Interviewer: How does a nanobody grip a surface where oily side chains lie among charged ones, covering the first without stranding the second away from water? That is the problem posed by this ParE-like toxin domain protein from a bacterial type II toxin-antitoxin system.

The target sequence is: MRMFEIRSAKAVRKDLKKLSPEVLKNIKTVHFRNIRENPFQPDELGYAFKGMRSCHFSHKGTSYRIIYEIFEKDELIVIVMIGHREGFYEKLKRRLI

The starting nanobody, our first baseline, is: EVQLVESGGGTVQPGGSLRLSCEVSGTPLIFYNLGWDRQAPGKQRELVATITGFGFAKYADSVKGRFAISRDKDKNTVYLEMNNLKPEDTAVYYCDVGRNPLFSDDNSRSWGQGTQVTVSS

Predicted complex (target, then binder):
Amino acid sequence: MRMFEIRSAKAVRKDLKKLSPEVLKNIKTVHFRNIRENPFQPDELGYAFKGMRSCHFSHKGTSYRIIYEIFEKDELIVIVMIGHREGFYEKLKRRLI
Amino acid sequence: EVQLVESGGGTVQPGGSLRLSCEVSGTPLIFYNLGWDRQAPGKQRELVATITGFGFAKYADSVKGRFAISRDKDKNTVYLEMNNLKPEDTAVYYCDVGRNPLFSDDNSRSWGQGTQVTVSS
Repeated sequence: MRMFEIRSAKAVRKDLKKLSPEVLKNIKTVHFRNIRENPFQPDELGYAFKGMRSCHFSHKGTSYRIIYEIFEKDELIVIVMIGHREGFYEKLKRRLI
Repeated sequence: EVQLVESGGGTVQPGGSLRLSCEVSGTPLIFYNLGWDRQAPGKQRELVATITGFGFAKYADSVKGRFAISRDKDKNTVYLEMNNLKPEDTAVYYCDVGRNPLFSDDNSRSWGQGTQVTVSS
């Protein structure tokens, strides 16, 4: 079984601070693990963000997304953004471009 | 520390093509912003093209539509495809590396030794 290291962009620290403790726990105990174990399973983004992946989940009726990129030879996953679904791609564009 | 190995320069006739390569050792490309500069004799060094750690490219007006910058994450290499070359493209081309600001506040830059591109009739 391959072991991927997870690293995050600096801005993700602020993304996490905007989330409730319950959502944070869910991300750390379930979603980061799922991403680490099956990094290619979530859908790949298209167009300007081709090569990045989006993990989608819901918690108490609110939809969230975790955007990351895989560097397979380096066994590395880099988290670039976490947040609510609403307005997410415009915010992602503003962060990355 | 970052090590850069440039290659692909040479002599070509006007209208010809060349591909420059810059192999980057160290950490994965996402942590760097990369690019190509050039300097012709008697002229100031100018930025030709850049590519962010996320793959977004920008070009100088003088090369738009003729040059394409790209990268290969698996080979840790950045490329400059130069098409429809003109005599005014003659210069030493340098691979240019800096840190990706999304990951680092270090704004230092490094350059390679350069590779000569000559466009002559």

Designer: Every structure and change in binding we discuss is computed, not measured. Numbering runs sequentially along each chain, with no antibody scheme. Substitutions are always in the binder and are judged against the baseline, the best design so far.

Interviewer: Take Phe103Leu+Ser104Gln in CDR3. Phe103 rests on target Ala9 and Val78, while Ser104 grazes target Lys10. Is this a weaker or stronger partner?

Designer: Much weaker, the prediction says. Leu103 keeps target Ala9 but loses Val78, and binder Leu102 slips off Ala9. Gln104 remains peripheral. Leucine may lack the ring's reach, though the two substitutions aren't separated.

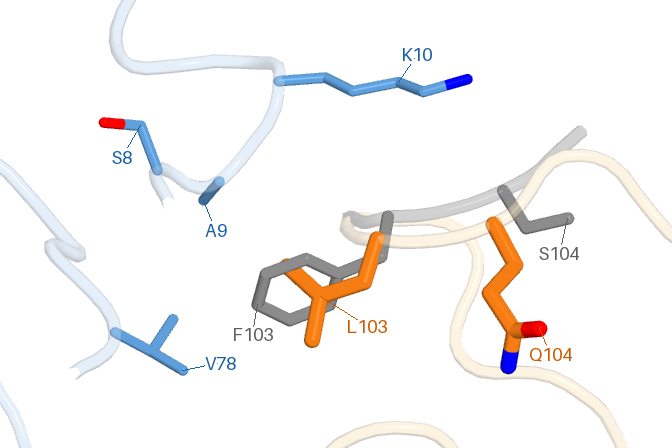
Phe103Leu+Ser104Gln, with old side chains in gray, new ones in orange, and target Ser8, Ala9, Lys10 and Val78 in blue. The close-ups each come from a single predicted structure, whose polar contacts are dashed; the text follows the consensus of the predictions, so the two can differ.

Interviewer: Categorise Phe31Arg+Leu102Tyr. Phe31, in CDR1, lies against target Arg7 and Leu76. Leu102, in CDR3, touches target Ala9 and Arg95 and shares a backbone hydrogen bond with Lys10.

Designer: Strongly affinity-reducing, as modelled. No reliable binding arrangement emerges, so there are no new contacts to read. A positive charge near target Arg7 could be unfavorable.

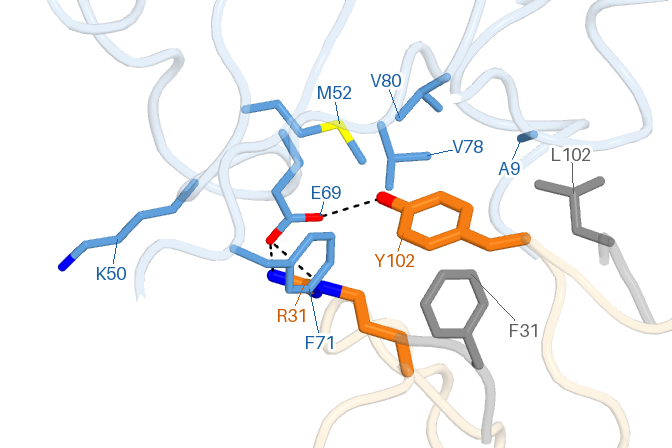
Phe31Arg+Leu102Tyr, with target residues including Ala9, Glu69, Phe71 and Val78.

Interviewer: Suppose the baseline acquires Phe31Ala+Phe103Val, replacing the rings on target Leu76 and Val78. Which way would binding move?

Designer: Far downward, in the prediction, and the binder's placement becomes uncertain. Both replacements are nonpolar but smaller, so they plausibly cover too little of that hydrophobic strand.

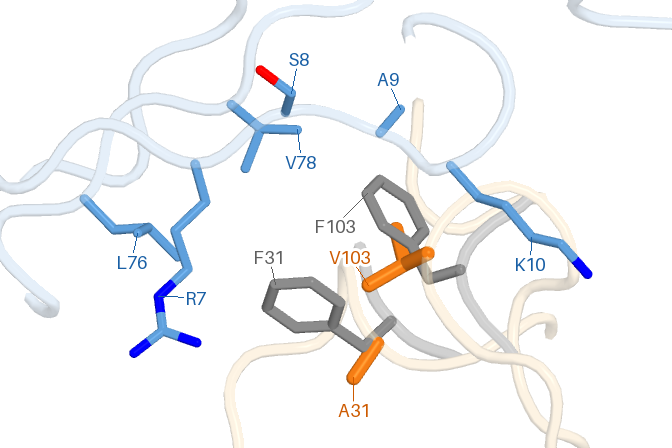
Phe31Ala+Phe103Val beside target Arg7, Ala9, Leu76 and Val78.

Interviewer: Leu102Tyr+Phe103Ile changes the CDR3 neighbors that share target Ala9. Weaker or stronger?

Designer: Predicted to be far weaker, with no dependable structure of the complex. Tyrosine adds bulk and isoleucine branches near the backbone, and either might spoil the loop's fit.

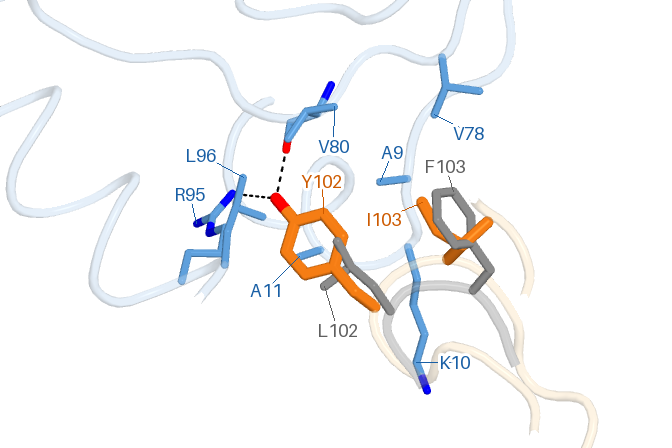
Leu102Tyr+Phe103Ile near target Ala9, Lys10, Val78 and Arg95.

Interviewer: How would you class Pro101Tyr+Leu102Ile? Pro101 only brushes target Lys10, whose backbone pairs with that of Leu102.

Designer: As sharply reducing computed affinity. The contacts are unresolved. Proline restricts the backbone, so removing it may loosen CDR3, but isoleucine could also be responsible.

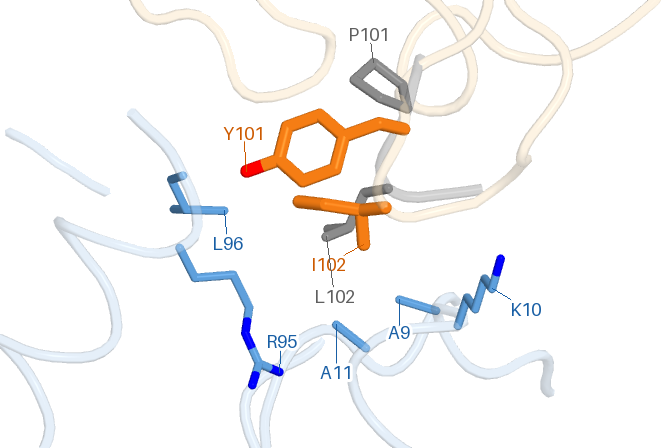
Pro101Tyr+Leu102Ile with target Ala9, Lys10 and Arg95.

Interviewer: If Phe31Val+Leu102Trp replaces the side chains meeting target Arg7 and Arg95, respectively, where does binding go?

Designer: Steeply down, according to the prediction, which cannot settle on a docking. Valine may leave a gap, while tryptophan may need more room than the site offers.

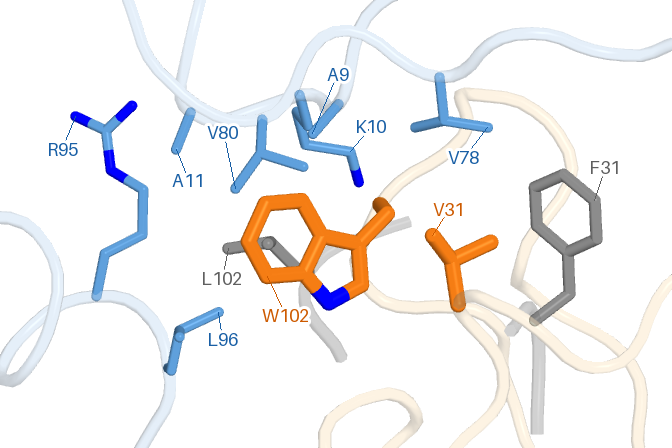
Phe31Val+Leu102Trp with target Ala9, Val78, Arg95 and Leu96.

Interviewer: Phe31Glu+Phe56Ile also involves CDR2, where Phe56 nestles against target Ala48, Phe49, Leu96 and Ile97. Is it a weaker or stronger partner?

Designer: A much weaker one is expected, again without trustworthy contacts. Glutamate could in principle pair with target Arg7, but any such benefit apparently fails to offset removing both rings.

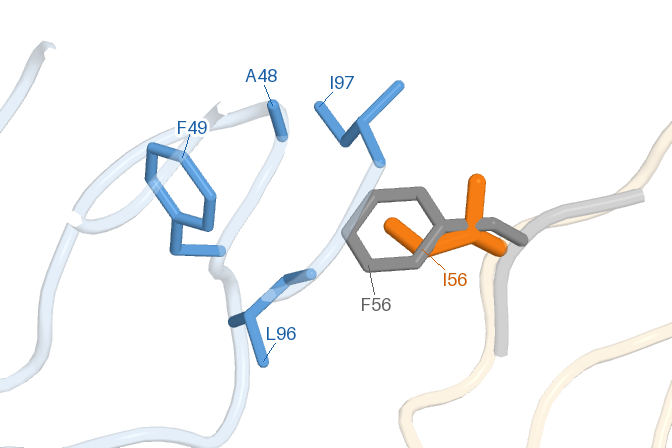
Phe56Ile among target Ala48, Phe49, Leu96 and Ile97.

Interviewer: Categorise Phe103Trp+Asp105Tyr. Phe103 sits on target Ala9 and Val78, and Asp105, also in CDR3, forms a salt bridge with target Lys10.

Designer: Heavily affinity-reducing, by prediction. The geometry is uncertain, but tyrosine cannot supply the negative charge, and tryptophan might crowd the target's strands.

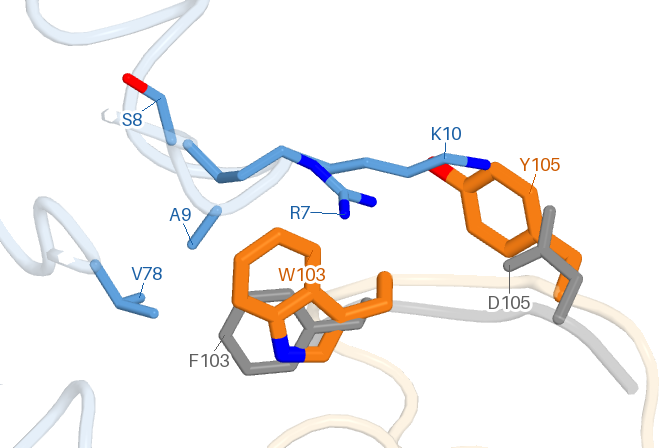
Phe103Trp+Asp105Tyr beside target Ala9, Lys10 and Val78.

Interviewer: Imagine Ile30Thr+Phe31Asn in CDR1. Ile30 contacts target Phe71 and Val78, next to where Phe31 meets target Leu76. Which direction does binding take?

Designer: The modelled direction is far downward, leaving no credible bound position. Polar groups probably pay to shed water here and get little back from the oily surface.

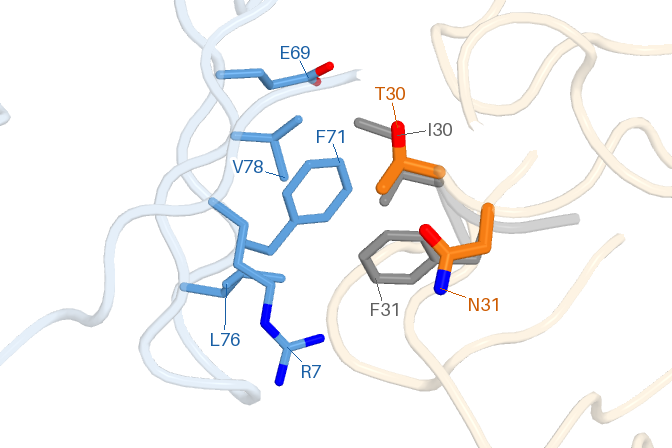
Ile30Thr+Phe31Asn near target Arg7, Phe71, Leu76 and Val78.

Interviewer: Leu102Thr+Asp105Thr alters the residues holding target Lys10 by its backbone and its charge. Weaker or stronger?

Designer: Weaker, as computed. Thr102 preserves the backbone bond and the contact with target Ala9, but not Arg95. Thr105 hardly reaches Lys10. Either the missing packing or the missing salt bridge could explain it.

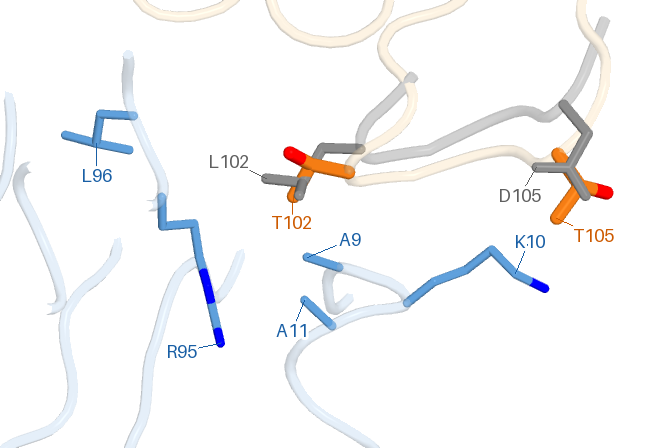
Leu102Thr+Asp105Thr with target Ala9, Lys10 and Arg95.

Interviewer: At those same positions around target Lys10, which category fits Leu102Glu+Asp105Gly?

Designer: Affinity-reducing, in the prediction. Glu102 keeps target Ala9 and the backbone pairing, and adds hydrogen bonds to the backbone of target Lys10 and Ala11. Binder Thr52 also bonds to the backbone of target Leu96. These gains seem not to repay losing the salt bridge and the contact with target Arg95.

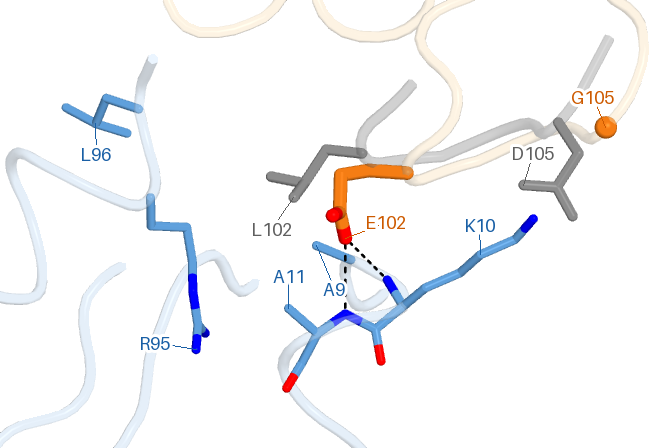
Leu102Glu+Asp105Gly with target Lys10, Ala11, Arg95 and Leu96.

Interviewer: Suppose the baseline, still the starting sequence, takes Ile30Val+Leu34Ile in CDR1. Ile30 leans on target Phe71 and Val78, while Leu34 has no lasting target contact. Where would binding move?

Designer: Upward, the prediction suggests, so this becomes the baseline. Val30 retains those contacts and Ile34 stays off the target. Binder Pro28 gains target Leu76 and binder Phe54 gains target Val78, although Leu102 loses target Ala9. Either substitution may let the loops settle differently against the strands.

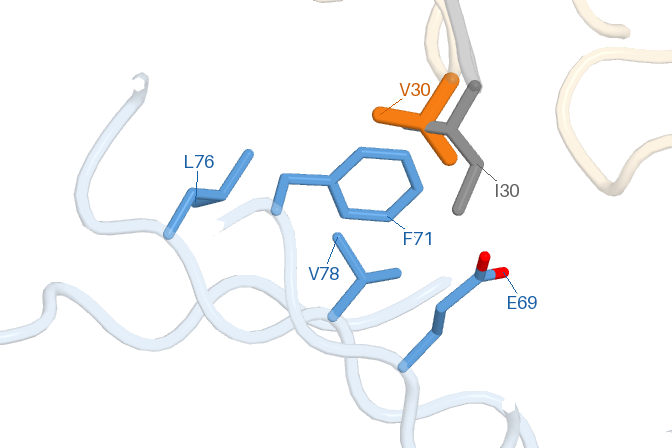
Ile30Val beside target Glu69, Phe71, Leu76 and Val78.

Interviewer: Pro101Lys+Ser104Leu changes CDR3 residues that merely skim target Lys10. Weaker or stronger than the new baseline?

Designer: Predicted weaker. Both positions remain marginal, and binder Phe56 even gains target Met52, so the contacts don't explain the decline. Lost proline rigidity or repulsion between lysines might.

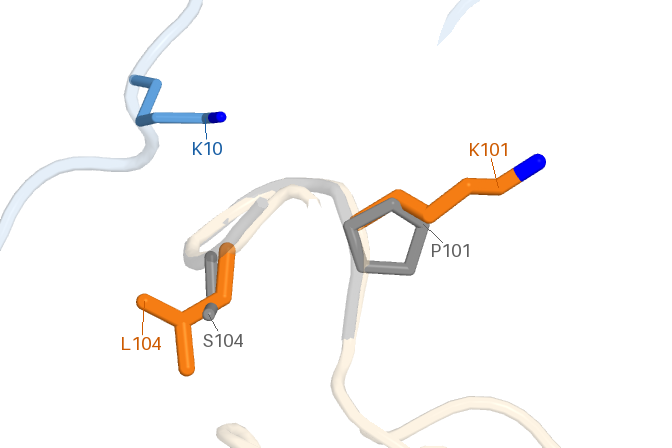
Pro101Lys+Ser104Leu near target Lys10.

Interviewer: Categorise Phe56Trp+Asp105Glu. Phe56 occupies the patch of target Ala48, Phe49, Leu96 and Ile97, and Asp105 pairs with target Lys10.

Designer: Affinity-reducing, as modelled. Trp56 touches the same residues and Glu105 keeps the salt bridge, leaving no obvious cause. The larger ring may fit less comfortably, or the longer acid may cost more to hold still.

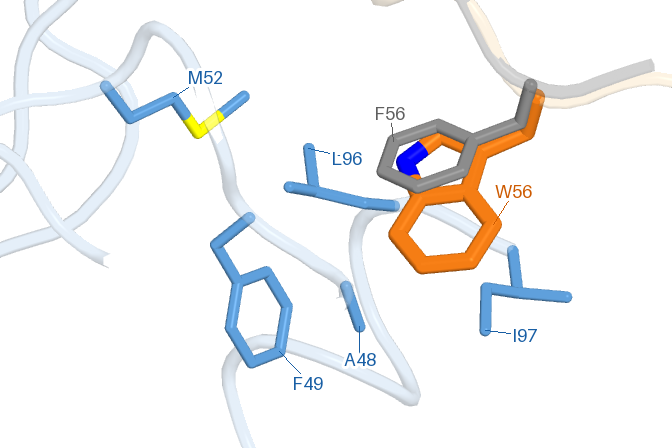
Phe56Trp among target Ala48, Phe49, Met52, Leu96 and Ile97.

Interviewer: What if the baseline acquires Leu29Ile+Gly98Glu, in CDR1 and CDR3? Neither original residue consistently touches the target.

Designer: Predicted binding stays about flat, and the baseline stands. Neither new residue engages the target, which may be why the pair is tolerated.

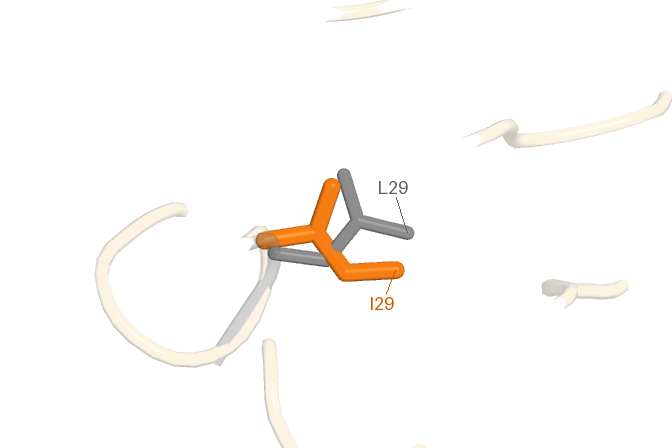
Leu29Ile, with no target residue close enough to draw.

Interviewer: Asn33Ile+Gly98Arg also changes CDR1 and CDR3 residues without stable target contacts. A weaker or stronger partner?

Designer: Stronger, by prediction, and both substitutions carry forward. Neither makes a persistent contact itself, but CDR2 packs differently. Phe54 gains target Glu69 and Phe71, while Phe56 trades target Ala48 for Met52. I would infer an indirect effect on loop shape, without crediting either substitution alone.

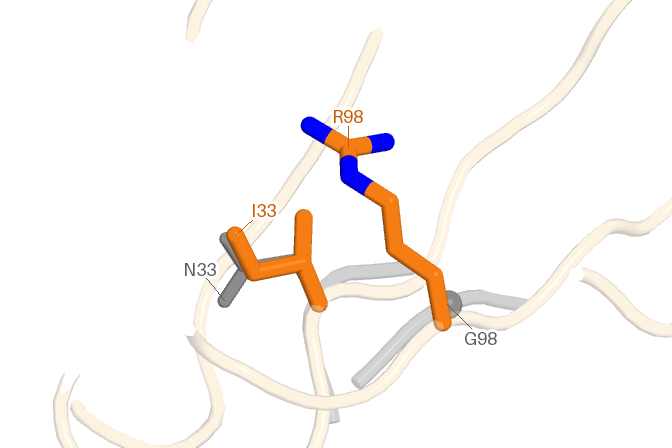
Asn33Ile+Gly98Arg, with no target residue near enough to show.

Interviewer: How would you class Leu29Ile+Val30Ala? Leu29 has no regular target partner, and Val30 touches target Phe71 and Val78.

Designer: As enhancing predicted affinity, so both are kept. Ile29 remains out of steady contact, and Ala30 holds target Phe71 but gives up Val78. Those contacts don't account for the gain, though a smaller side chain might leave neighboring rings more room. Leu29Ile also appears in the neutral pair, which points toward alanine without isolating it.

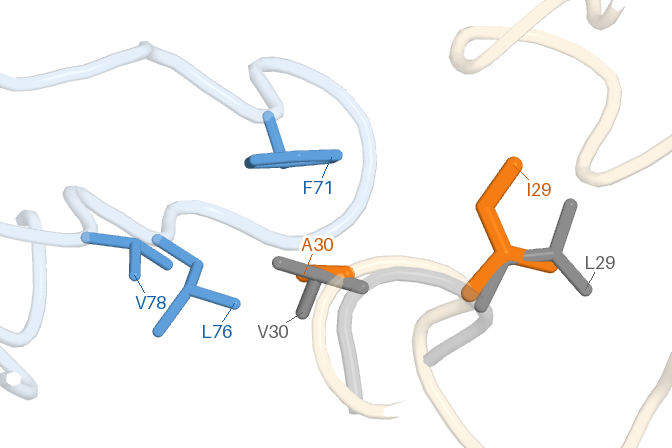
Leu29Ile+Val30Ala with target Phe71, Leu76 and Val78.

Interviewer: Which design is best overall?

Designer: That one, which is predicted to bind far better than the start and has a confidently modelled interface. Relative to the starting nanobody, it carries Leu29Ile+Ile30Ala+Asn33Ile+Leu34Ile+Gly98Arg.

Its sequence is: EVQLVESGGGTVQPGGSLRLSCEVSGTPIAFYIIGWDRQAPGKQRELVATITGFGFAKYADSVKGRFAISRDKDKNTVYLEMNNLKPEDTAVYYCDVRRNPLFSDDNSRSWGQGTQVTVSS

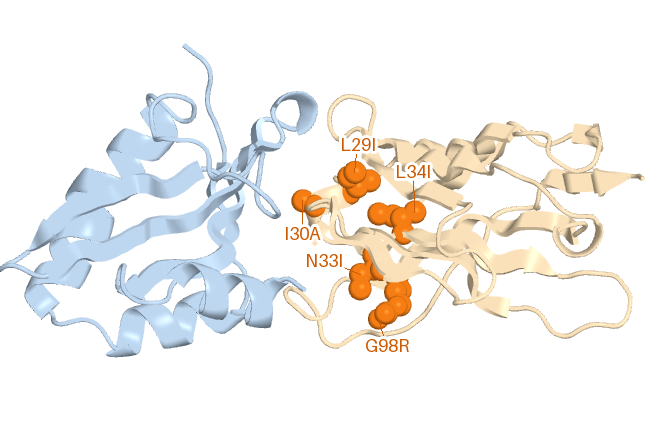
The whole final complex, with the target in pale blue, the binder in pale orange and side chains that differ from the start as orange spheres.

Interviewer: So what does this target want from a binder?

Designer: The predictions favor phenylalanines spread across its hydrophobic surface. Binder Phe31 covers target Arg7, Leu76 and Val78, and Phe103 covers target Ser8, Ala9 and Val78. Phe54 spans target Met52, Glu69, Phe71, Val78 and Val80, while Phe56 meets target Phe49, Met52, Leu96 and Ile97.

Polar contacts complete the site. Target Lys10 takes a salt bridge from binder Asp105 and hydrogen bonds from the backbone at Pro101 and Leu102. Target Glu69 pairs with the binder's framework residues Arg71 and Lys73. Those two and Phe54 are never varied, so their roles rest on the modelled structures alone.

Interviewer: And what should a designer change or avoid?

Designer: The predictions favor a small nonpolar residue at binder position 30, together with changes just off the interface, here isoleucines at 29, 33 and 34 and arginine at 98. They disfavor designs that shrink, enlarge or add polarity to the contacting rings, replace Pro101 or Leu102, or alter Asp105. Since every substitution comes paired with another, these are lessons about combinations: the favored ones keep the aromatic contacts and charge pairs, and adjust the residues around them.